Interviewer: The starting design is an 89-residue minibinder against phenazine biosynthesis protein PhzB 2, from the Pseudomonas aeruginosa group.

The target: MPDTTSLSNYSETEQLREKNRATVEKYMNTKGQDRLRRHELFVEDGCGGLWTTDTGEPIVIRGKDKLAEHAVWSLKCFPDWEWYNIKIFGTDDPNHFWVECDGHGKILFPGYPEGYYENHFLHSFELEDGKIKRNREFMNVFQQLRALSIPVPEIKREGIPT

The binder: SMLRKKLLEMKKLVKKFIKETKDKKAKKALKEILKYINAILDAVDKGEDPKELAKELGDFIVEYLIGEGDDEEVQNKIAKKWLEVSDYA

The predicted pose of the binder on its target:
Amino acid sequence: MPDTTSLSNYSETEQLREKNRATVEKYMNTKGQDRLRRHELFVEDGCGGLWTTDTGEPIVIRGKDKLAEHAVWSLKCFPDWEWYNIKIFGTDDPNHFWVECDGHGKILFPGYPEGYYENHFLHSFELEDGKIKRNREFMNVFQQLRALSIPVPEIKREGIPT
Amino acid sequence: SMLRKKLLEMKKLVKKFIKETKDKKAKKALKEILKYINAILDAVDKGEDPKELAKELGDFIVEYLIGEGDDEEVQNKIAKKWLEVSDYA
């Protein structure tokens, strides 16, 4: 006869995966006023940030209070930002997801001319019971430098059969 | 009601910042926020559903936060208080 403990664990694991996936979907589709509530998708000591930087060190925003302040900063700096081509991938771990997406919009960093920024992104999500423990953004830093009118030298890769 | 209590707290905070804020565009935006708060309070006091007005206030708060001229600390306090209000709207 089937092990009811094993069947219960299977159902609970898939329910957890579905709960976690819903949170990732909500994060990636947050728009307008709801951008101010994105920190509510995190656990209290959760963190998020940019792992691919010009310095090689991650920029990490830790805790819901700082994530809430970051949302205001983000609205000012990226007022019309949109994620698109969003593809969400689960893993064998029900608490771990990856997202492929694109993004575009204005970039308004203090001290730089207004730019138009677009990029290709990977986002990692580690979750606990439907709340984000850690979000990591990975992107091409050169695209952001170009959007800010910062010169980026070209690398010539002749011979690639494109 | 808790919504009314939170709106009155937000009203007090916004009136304080209207007096303190030097930038004319930011002050105008704060005055518009105050108008929305008063309209929602009136709807609550009349027993009317404030949902549409609350949505409009939230949209306007985003425009205020995007705007230049106000102190980021002030903007963060307004945003935080708005989230407390919107939990009950």
């Amino acid at each position: 006869m089937p092990d009811t403990t094993s069947l219960s664990n299977y159902s609970e694991t898939e329910q957890l995966r579905e709960k976690n996936r819903a949170t990732v979907e909500k994060y990636m589709n947050t728009k307008g006023q709801d951008r101010l509530r994105r920190h509510e998708l995190f656990v209290e000591d959760g963190c998020g940030g940019l792992w691919t930087t010009d310095t090689g060190e991650p920029i990490v925003i830790r805790g819901k209070d700082k994530l809430a302040e970051h949302a205001v900063w983000s609205l000012k700096c990226f007022p019309d930002w949109e994620w698109y081509n969003i593809k969400i991938f689960g893993t064998d771990d029900p608490n771990h997801f990856w997202v492929e997406c694109d993004g575009h919009g204005k970039i308004l960093f203090p001290g730089y001319p207004e730019g138009y920024y677009e990029n290709h992104f990977l986002h990692s999500f580690e979750l606990e019971d439907g709340k984000i423990k850690r979000n990591r953004e990975f992107m091409n830093v050169f695209q952001q430098l170009r959007a800010l009118s910062i010169p980026v030298p070209e690398i010539k890769r002749e011979g690639i059969p494109t | 009601s808790m919504l009314r209590k939170k709106l009155l707290e937000m009203k007090k905070l916004v009136k304080k910042f209207i007096k303190e804020t030097k930038d004319k565009k930011a002050k105008k935006a704060l005055k518009e926020i105050l108008k929305y708060i008063n309209a929602i309070l009136d709807a609550v006091d009349k027993g009317e559903d404030p949902k549409e007005l609350a949505k409009e206030l939230g949209d306007f708060i985003v425009e205020y936060l995007i705007g230049e001229g106000d102190d980021e600390e002030v903007q963060n306090k307004i945003a935080k208080k708005w989230l407390e209000v919107s939990d009950y709207a």

How does it sit?

Designer: Every structure and outcome here is a computed prediction, with no assay behind it. The binder lays helices 3 and 4 against a mostly helical patch. From helix 3, Val62, Leu65 and Ile66 cover the target's hydrophobic Leu36, Val72, Leu75 and Pro79. From helix 4, Leu83 rests on target Leu36 and Arg37. Polar contacts reach target Gln33, Arg37 and Lys76.

Interviewer: Binder Asp59 hydrogen-bonds to target Gln33, Leu65 covers target Leu36 and Val72, Asn76 meets target Glu69, and Ser86 bonds to target Arg37. Would ordering D59N, L65G, N76R and S86E together give me a better predicted binder?

Designer: No, a far worse one. It has no reliable placement on the target. Glycine probably removes hydrophobic cover and loosens helix 3, but the four swaps can't be judged separately.

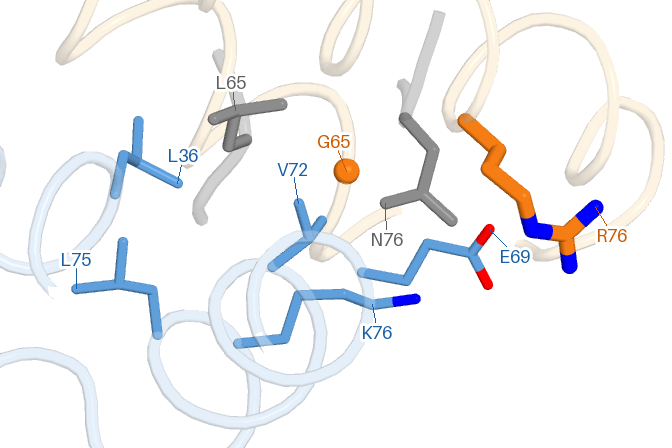
L65G and N76R, with old side chains gray and new ones orange, near target Leu36, Glu69, Val72, Leu75 and Lys76 in blue. The close-ups each come from a single predicted structure, whose polar contacts are dashed; the text follows the consensus of the predictions, so the two can differ.

Interviewer: Trp82, in binder helix 4, grazes target Gln33 and Leu36. Is W82F predicted to improve on the starting design?

Designer: Yes, an improvement. Phe82 only brushes Gln33, and binder Gly67 loses a backbone hydrogen bond to target Lys76, so the contacts don't explain it. This becomes the template, the best design so far, on which further swaps are made.

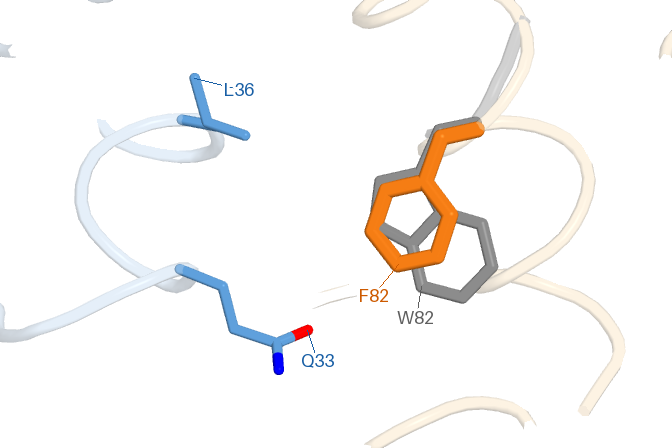
W82F beside target Gln33 and Leu36.

Interviewer: Gly58, in binder helix 3, hardly contacts target Gln33. For predicted binding, is G58A an upgrade or a downgrade?

Designer: A large downgrade. Ala58 presses on Gln33 and binder Phe82 reaches target Leu36, but binder Lys55 loses its backbone hydrogen bond to Gln33. Even a methyl group may crowd that glutamine out of position.

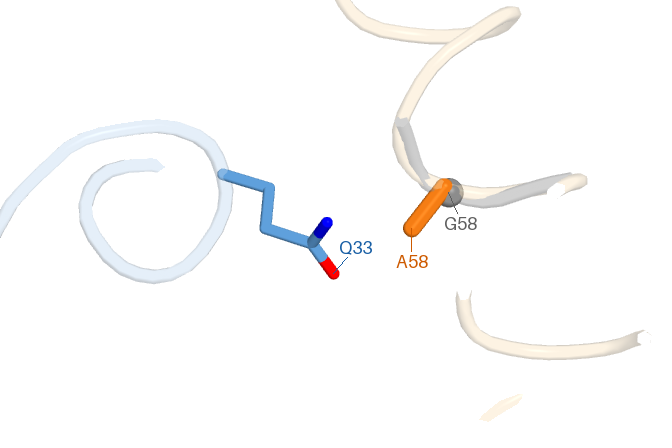
G58A beside target Gln33.

Interviewer: Take that Lys55, on the same helix, with its backbone bond to target Gln33. Does K55P make a better predicted binder?

Designer: No, a worse one. The bond survives, so the cause may lie in the fold: proline lacks an amide hydrogen and can strain a helix.

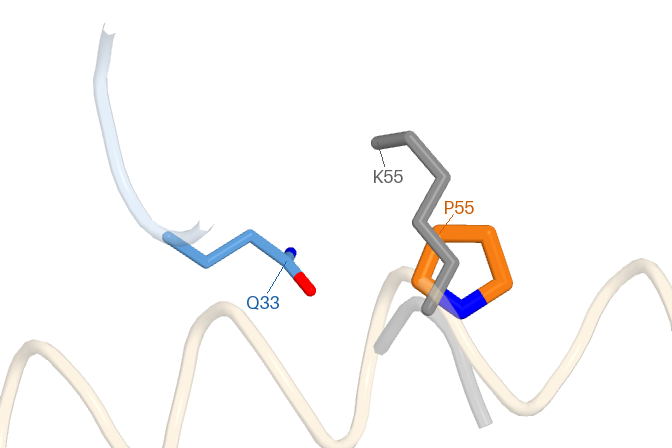
K55P beside target Gln33.

Interviewer: Another design combines K28E, K55N, G69A and S86D. Binder Lys28, in helix 2, and Gly69, in a loop, have no lasting target contact, while Lys55 and Ser86 bond to target Gln33 and Arg37 respectively. Gain, loss or no change?

Designer: A predicted gain, and all four swaps enter the template. Asn55 keeps the backbone bond and adds a side-chain hydrogen bond to Gln33, while the negative Asp86 forms a salt bridge with Arg37. Those are plausible contributors, though neither is isolated. Glu28 and Ala69 stay out of the interface.

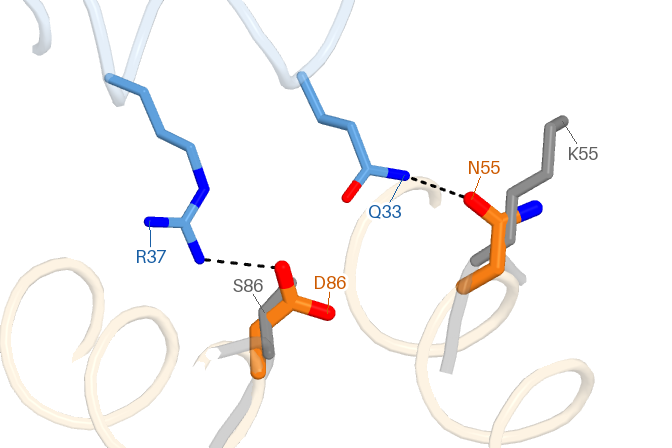
K55N and S86D with target Gln33 and Arg37.

Interviewer: Binder Asn55 now holds target Gln33, Leu65 lies on target Leu36, Ile66 covers target Leu75 and Pro79, and Asp87 pairs with target Arg37. Should I expect a better binder from ordering N55W, L65Y, I66E and D87E together?

Designer: No, a far worse one is predicted, with no dependable binding geometry. Putting charged Glu66 against a hydrophobic surface could be costly, but any of these swaps may contribute.

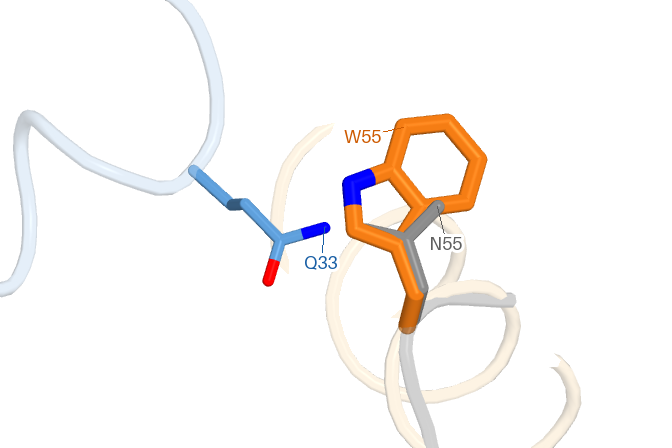
N55W near target Gln33, with the variant laid onto the earlier design's pose.

Interviewer: Binder Leu83 nestles against target Leu36 and Arg37, with a backbone hydrogen bond to the arginine. Is L83F predicted to improve on the template?

Designer: No, a big step backward. Phe83 still contacts both and reaches target His39, but the hydrogen bond disappears. The rigid ring probably keeps helix 4 from seating as it did.

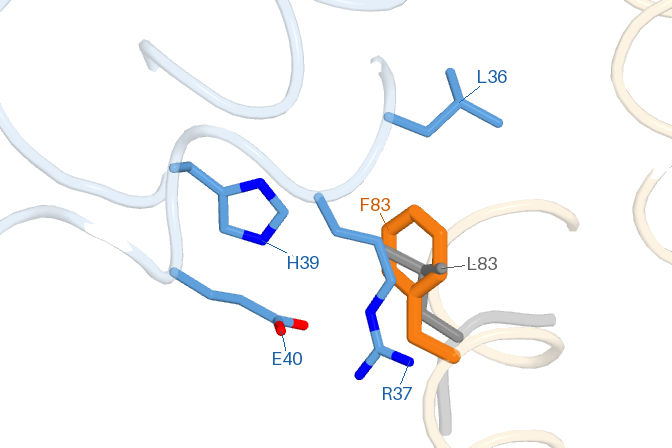
L83F among target Leu36, Arg37, His39 and Glu40.

Interviewer: Ala79, in binder helix 4, just brushes target Val72. Is A79G an upgrade or a downgrade?

Designer: A predicted downgrade. Gly79 has no persistent contact, although binder Gly67 and Glu72 pick up contacts with target Lys76. Glycine's flexibility may destabilize the helix, and the missing methyl may leave a gap.

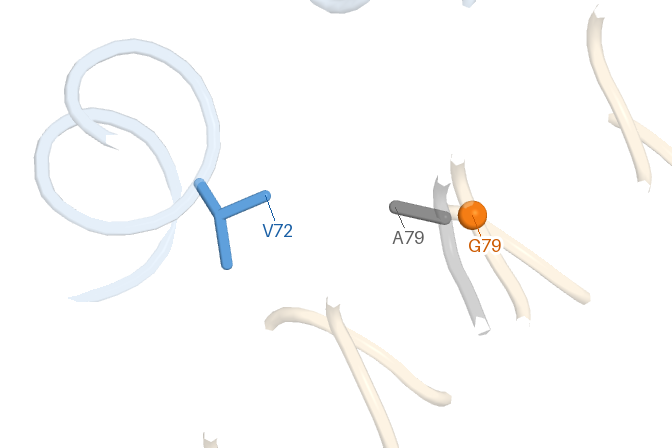
A79G beside target Val72.

Interviewer: Leu65, in binder helix 3, rests on target Leu36. Does L65Y alone make a better binder?

Designer: Yes, it is predicted to, and it joins the template. Tyr65 itself makes no consistent target contact. However, binder Val62 now reaches Leu36, and binder Ile66 trades target Pro79 for packing and a backbone hydrogen bond with target Lys76. The benefit may come from its neighbors settling differently. This same swap was in a far worse combination earlier, so a group's result can hide a useful member.

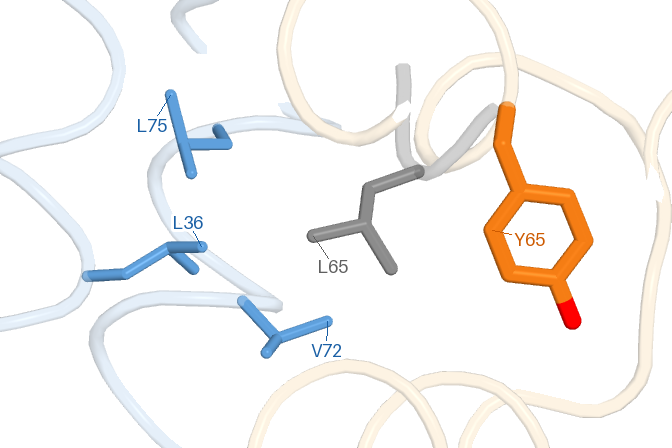
L65Y with target Leu36, Val72 and Leu75.

Interviewer: Asp86, in binder helix 4, has its salt bridge with target Arg37. Gain, loss or no change from D86Y?

Designer: A predicted loss. Tyr86 only skims target Gln33 and Arg37. A neutral ring can't replace the charge pair, which suggests the acid matters here.

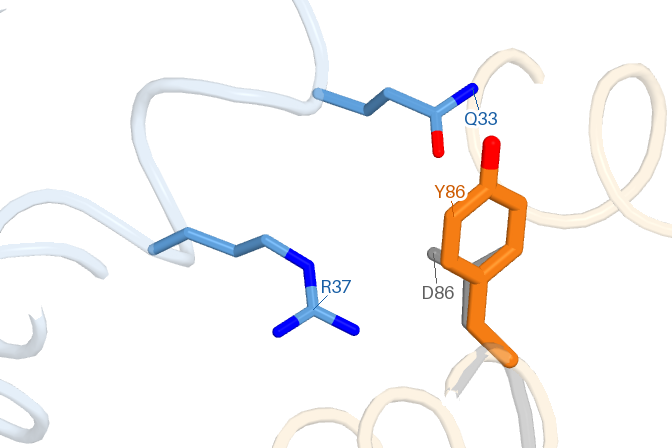
D86Y beside target Gln33 and Arg37.

Interviewer: Binder Gly58 lies by target Gln33, and loop residue Glu68 has a backbone bond to target Lys76. In binder helix 4, Glu72 grazes target Glu69, Val72, Trp73 and Lys76, and Leu83 sits on target Leu36 and Arg37. Would ordering G58T, E68Y, E72M and L83Y together give me a better predicted binder?

Designer: No, a far worse one, whose position on the target is uncertain. Larger residues at 58 and 83 have each fared badly alone, so crowding is a reasonable guess.

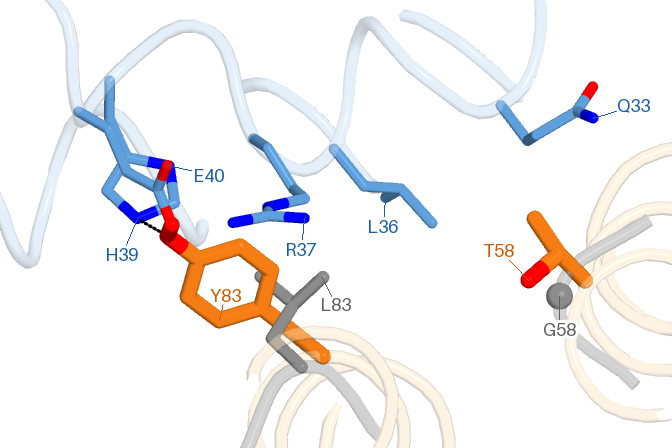
L83Y and G58T with target Gln33, Leu36, Arg37, His39 and Glu40.

Interviewer: Binder Gly58, Asp59 and Val62 gather around target Gln33, with Val62 also covering target Leu36 and Leu75. Binder Asp70, in the loop, lightly meets target Lys76. Is the design with G58D, D59E, V62A and D70A a predicted improvement?

Designer: No, a long step backward, with no trustworthy arrangement to read contacts from. It may both crowd Gln33 and thin the hydrophobic packing, but I can't single out one swap.

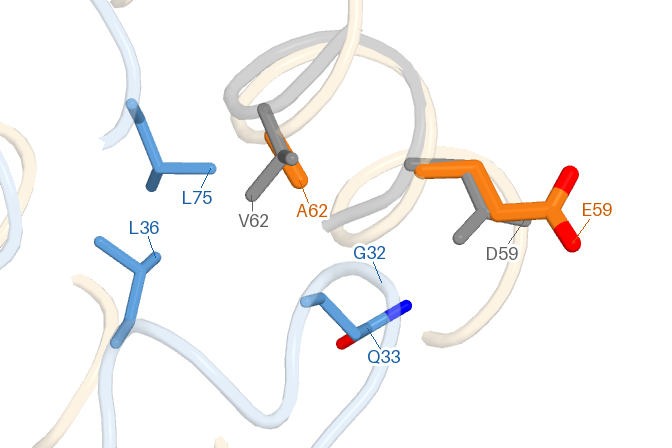
V62A and D59E near target Gly32, Gln33, Leu36 and Leu75, with the variant laid onto the earlier design's pose.

Interviewer: Binder Ile66 lies against target Val72, Leu75 and Lys76. On helix 4, Gln75 bonds to target Lys76, Asn76 meets target Glu69 and Val72, and Asp86 pairs with target Arg37. Is combining I66Y, Q75Y, N76W and D86W an upgrade or a downgrade?

Designer: A steep predicted downgrade, and no convincing complex emerges. Four bulky aromatics probably overfill the interface while sacrificing polar partners, though their separate effects are unknown.

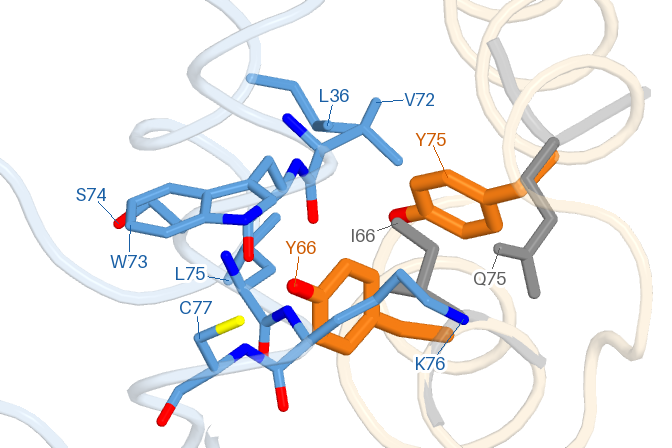
I66Y and Q75Y near target Leu36, Val72, Trp73, Leu75 and Lys76, with the variant laid onto the earlier design's pose.

Interviewer: Binder Glu72 makes only glancing contact with target Glu69, Val72, Trp73 and Lys76. Does E72R make a better binder?

Designer: No, it's predicted to be about the same, so the template stays. Arg72 leans on Trp73, while binder Asn76 loses its packing on target Val72. Those changes may offset each other.

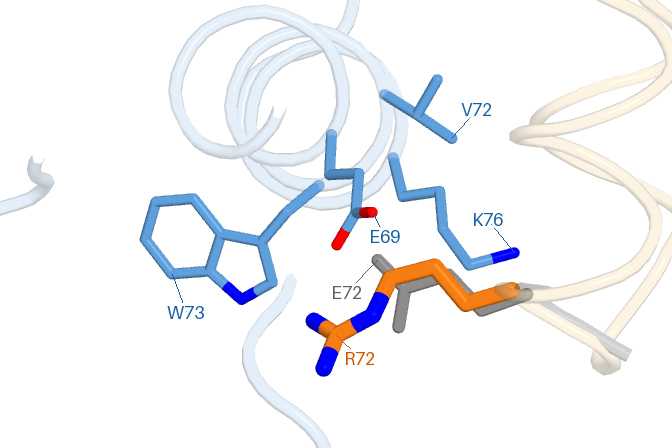
E72R among target Glu69, Val72, Trp73 and Lys76.

Interviewer: Back to binder Leu83, on target Leu36 and Arg37. Gain, loss or no change from L83A?

Designer: A heavy predicted loss. Ala83 still touches Arg37, but loses Leu36 and the backbone bond. Binder Ile66 also stops packing against target Lys76, and binder Asp87 no longer sits near the like charge of target Glu40, evidently too little relief to compensate. With phenylalanine also faring poorly, leucine's size and shape seem to matter.

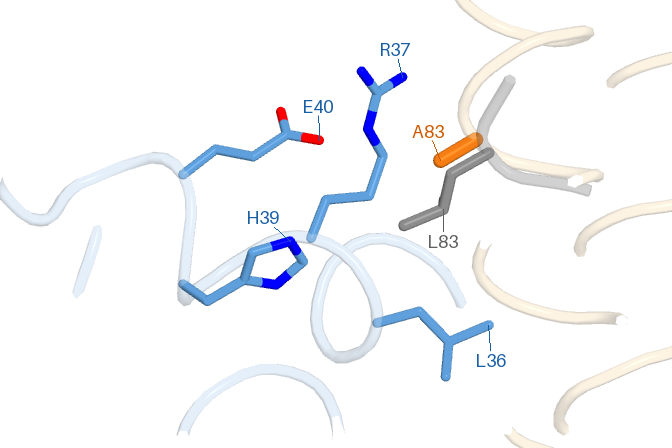
L83A among target Leu36, Arg37, His39 and Glu40.

Interviewer: Binder Glu72 still skirts target Glu69, Val72, Trp73 and Lys76. Would ordering E72K give me a better predicted binder?

Designer: No, a roughly equivalent one, and it isn't kept. Lys72 finds no stable partner, and binder Asn76 again loses target Val72. Since this happens without arginine's Trp73 contact, the simpler inference is that these peripheral contacts count for little.

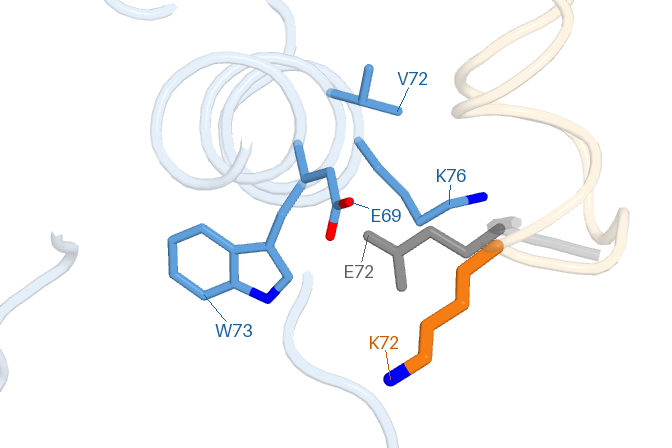
E72K among target Glu69, Val72, Trp73 and Lys76.

Interviewer: Which design comes out best overall?

Designer: The template carrying K28E, K55N, L65Y, G69A, W82F and S86D. It is predicted to bind far better than the start, with a confidently modelled interface.

Its sequence: SMLRKKLLEMKKLVKKFIKETKDKKAKEALKEILKYINAILDAVDKGEDPKELANELGDFIVEYYIGEADDEEVQNKIAKKFLEVDDYA

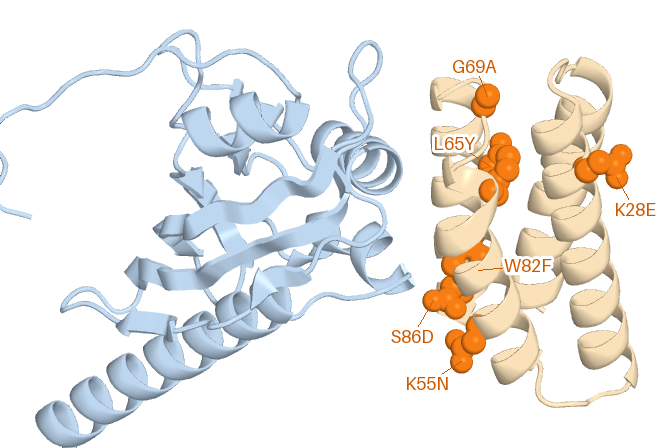
The whole final complex, with the target pale blue, the binder pale orange and side chains that differ from the start as orange spheres.

Interviewer: What does this target want from a binder?

Designer: The predictions favor a closely fitted hydrophobic center, with binder Val62, Ile66, Ala79 and especially Leu83 covering target Leu36, Val72 and Leu75. Around it they favor polar partners: binder Asn55 and Asp59 for target Gln33, binder Asp86 and Asp87 for target Arg37, and binder Gln75 plus backbone bonds involving Ile66 and Glu68 for target Lys76. Binder Tyr65 and Phe82 are preferred despite little direct contact, and position 72 tolerates either charge.

On the binder, they argue against enlarging Gly58, making Leu83 bigger or smaller, putting proline at 55 or glycine at 79, trading the acid at 86 for an aromatic, and loading several bulky rings into the interface at once.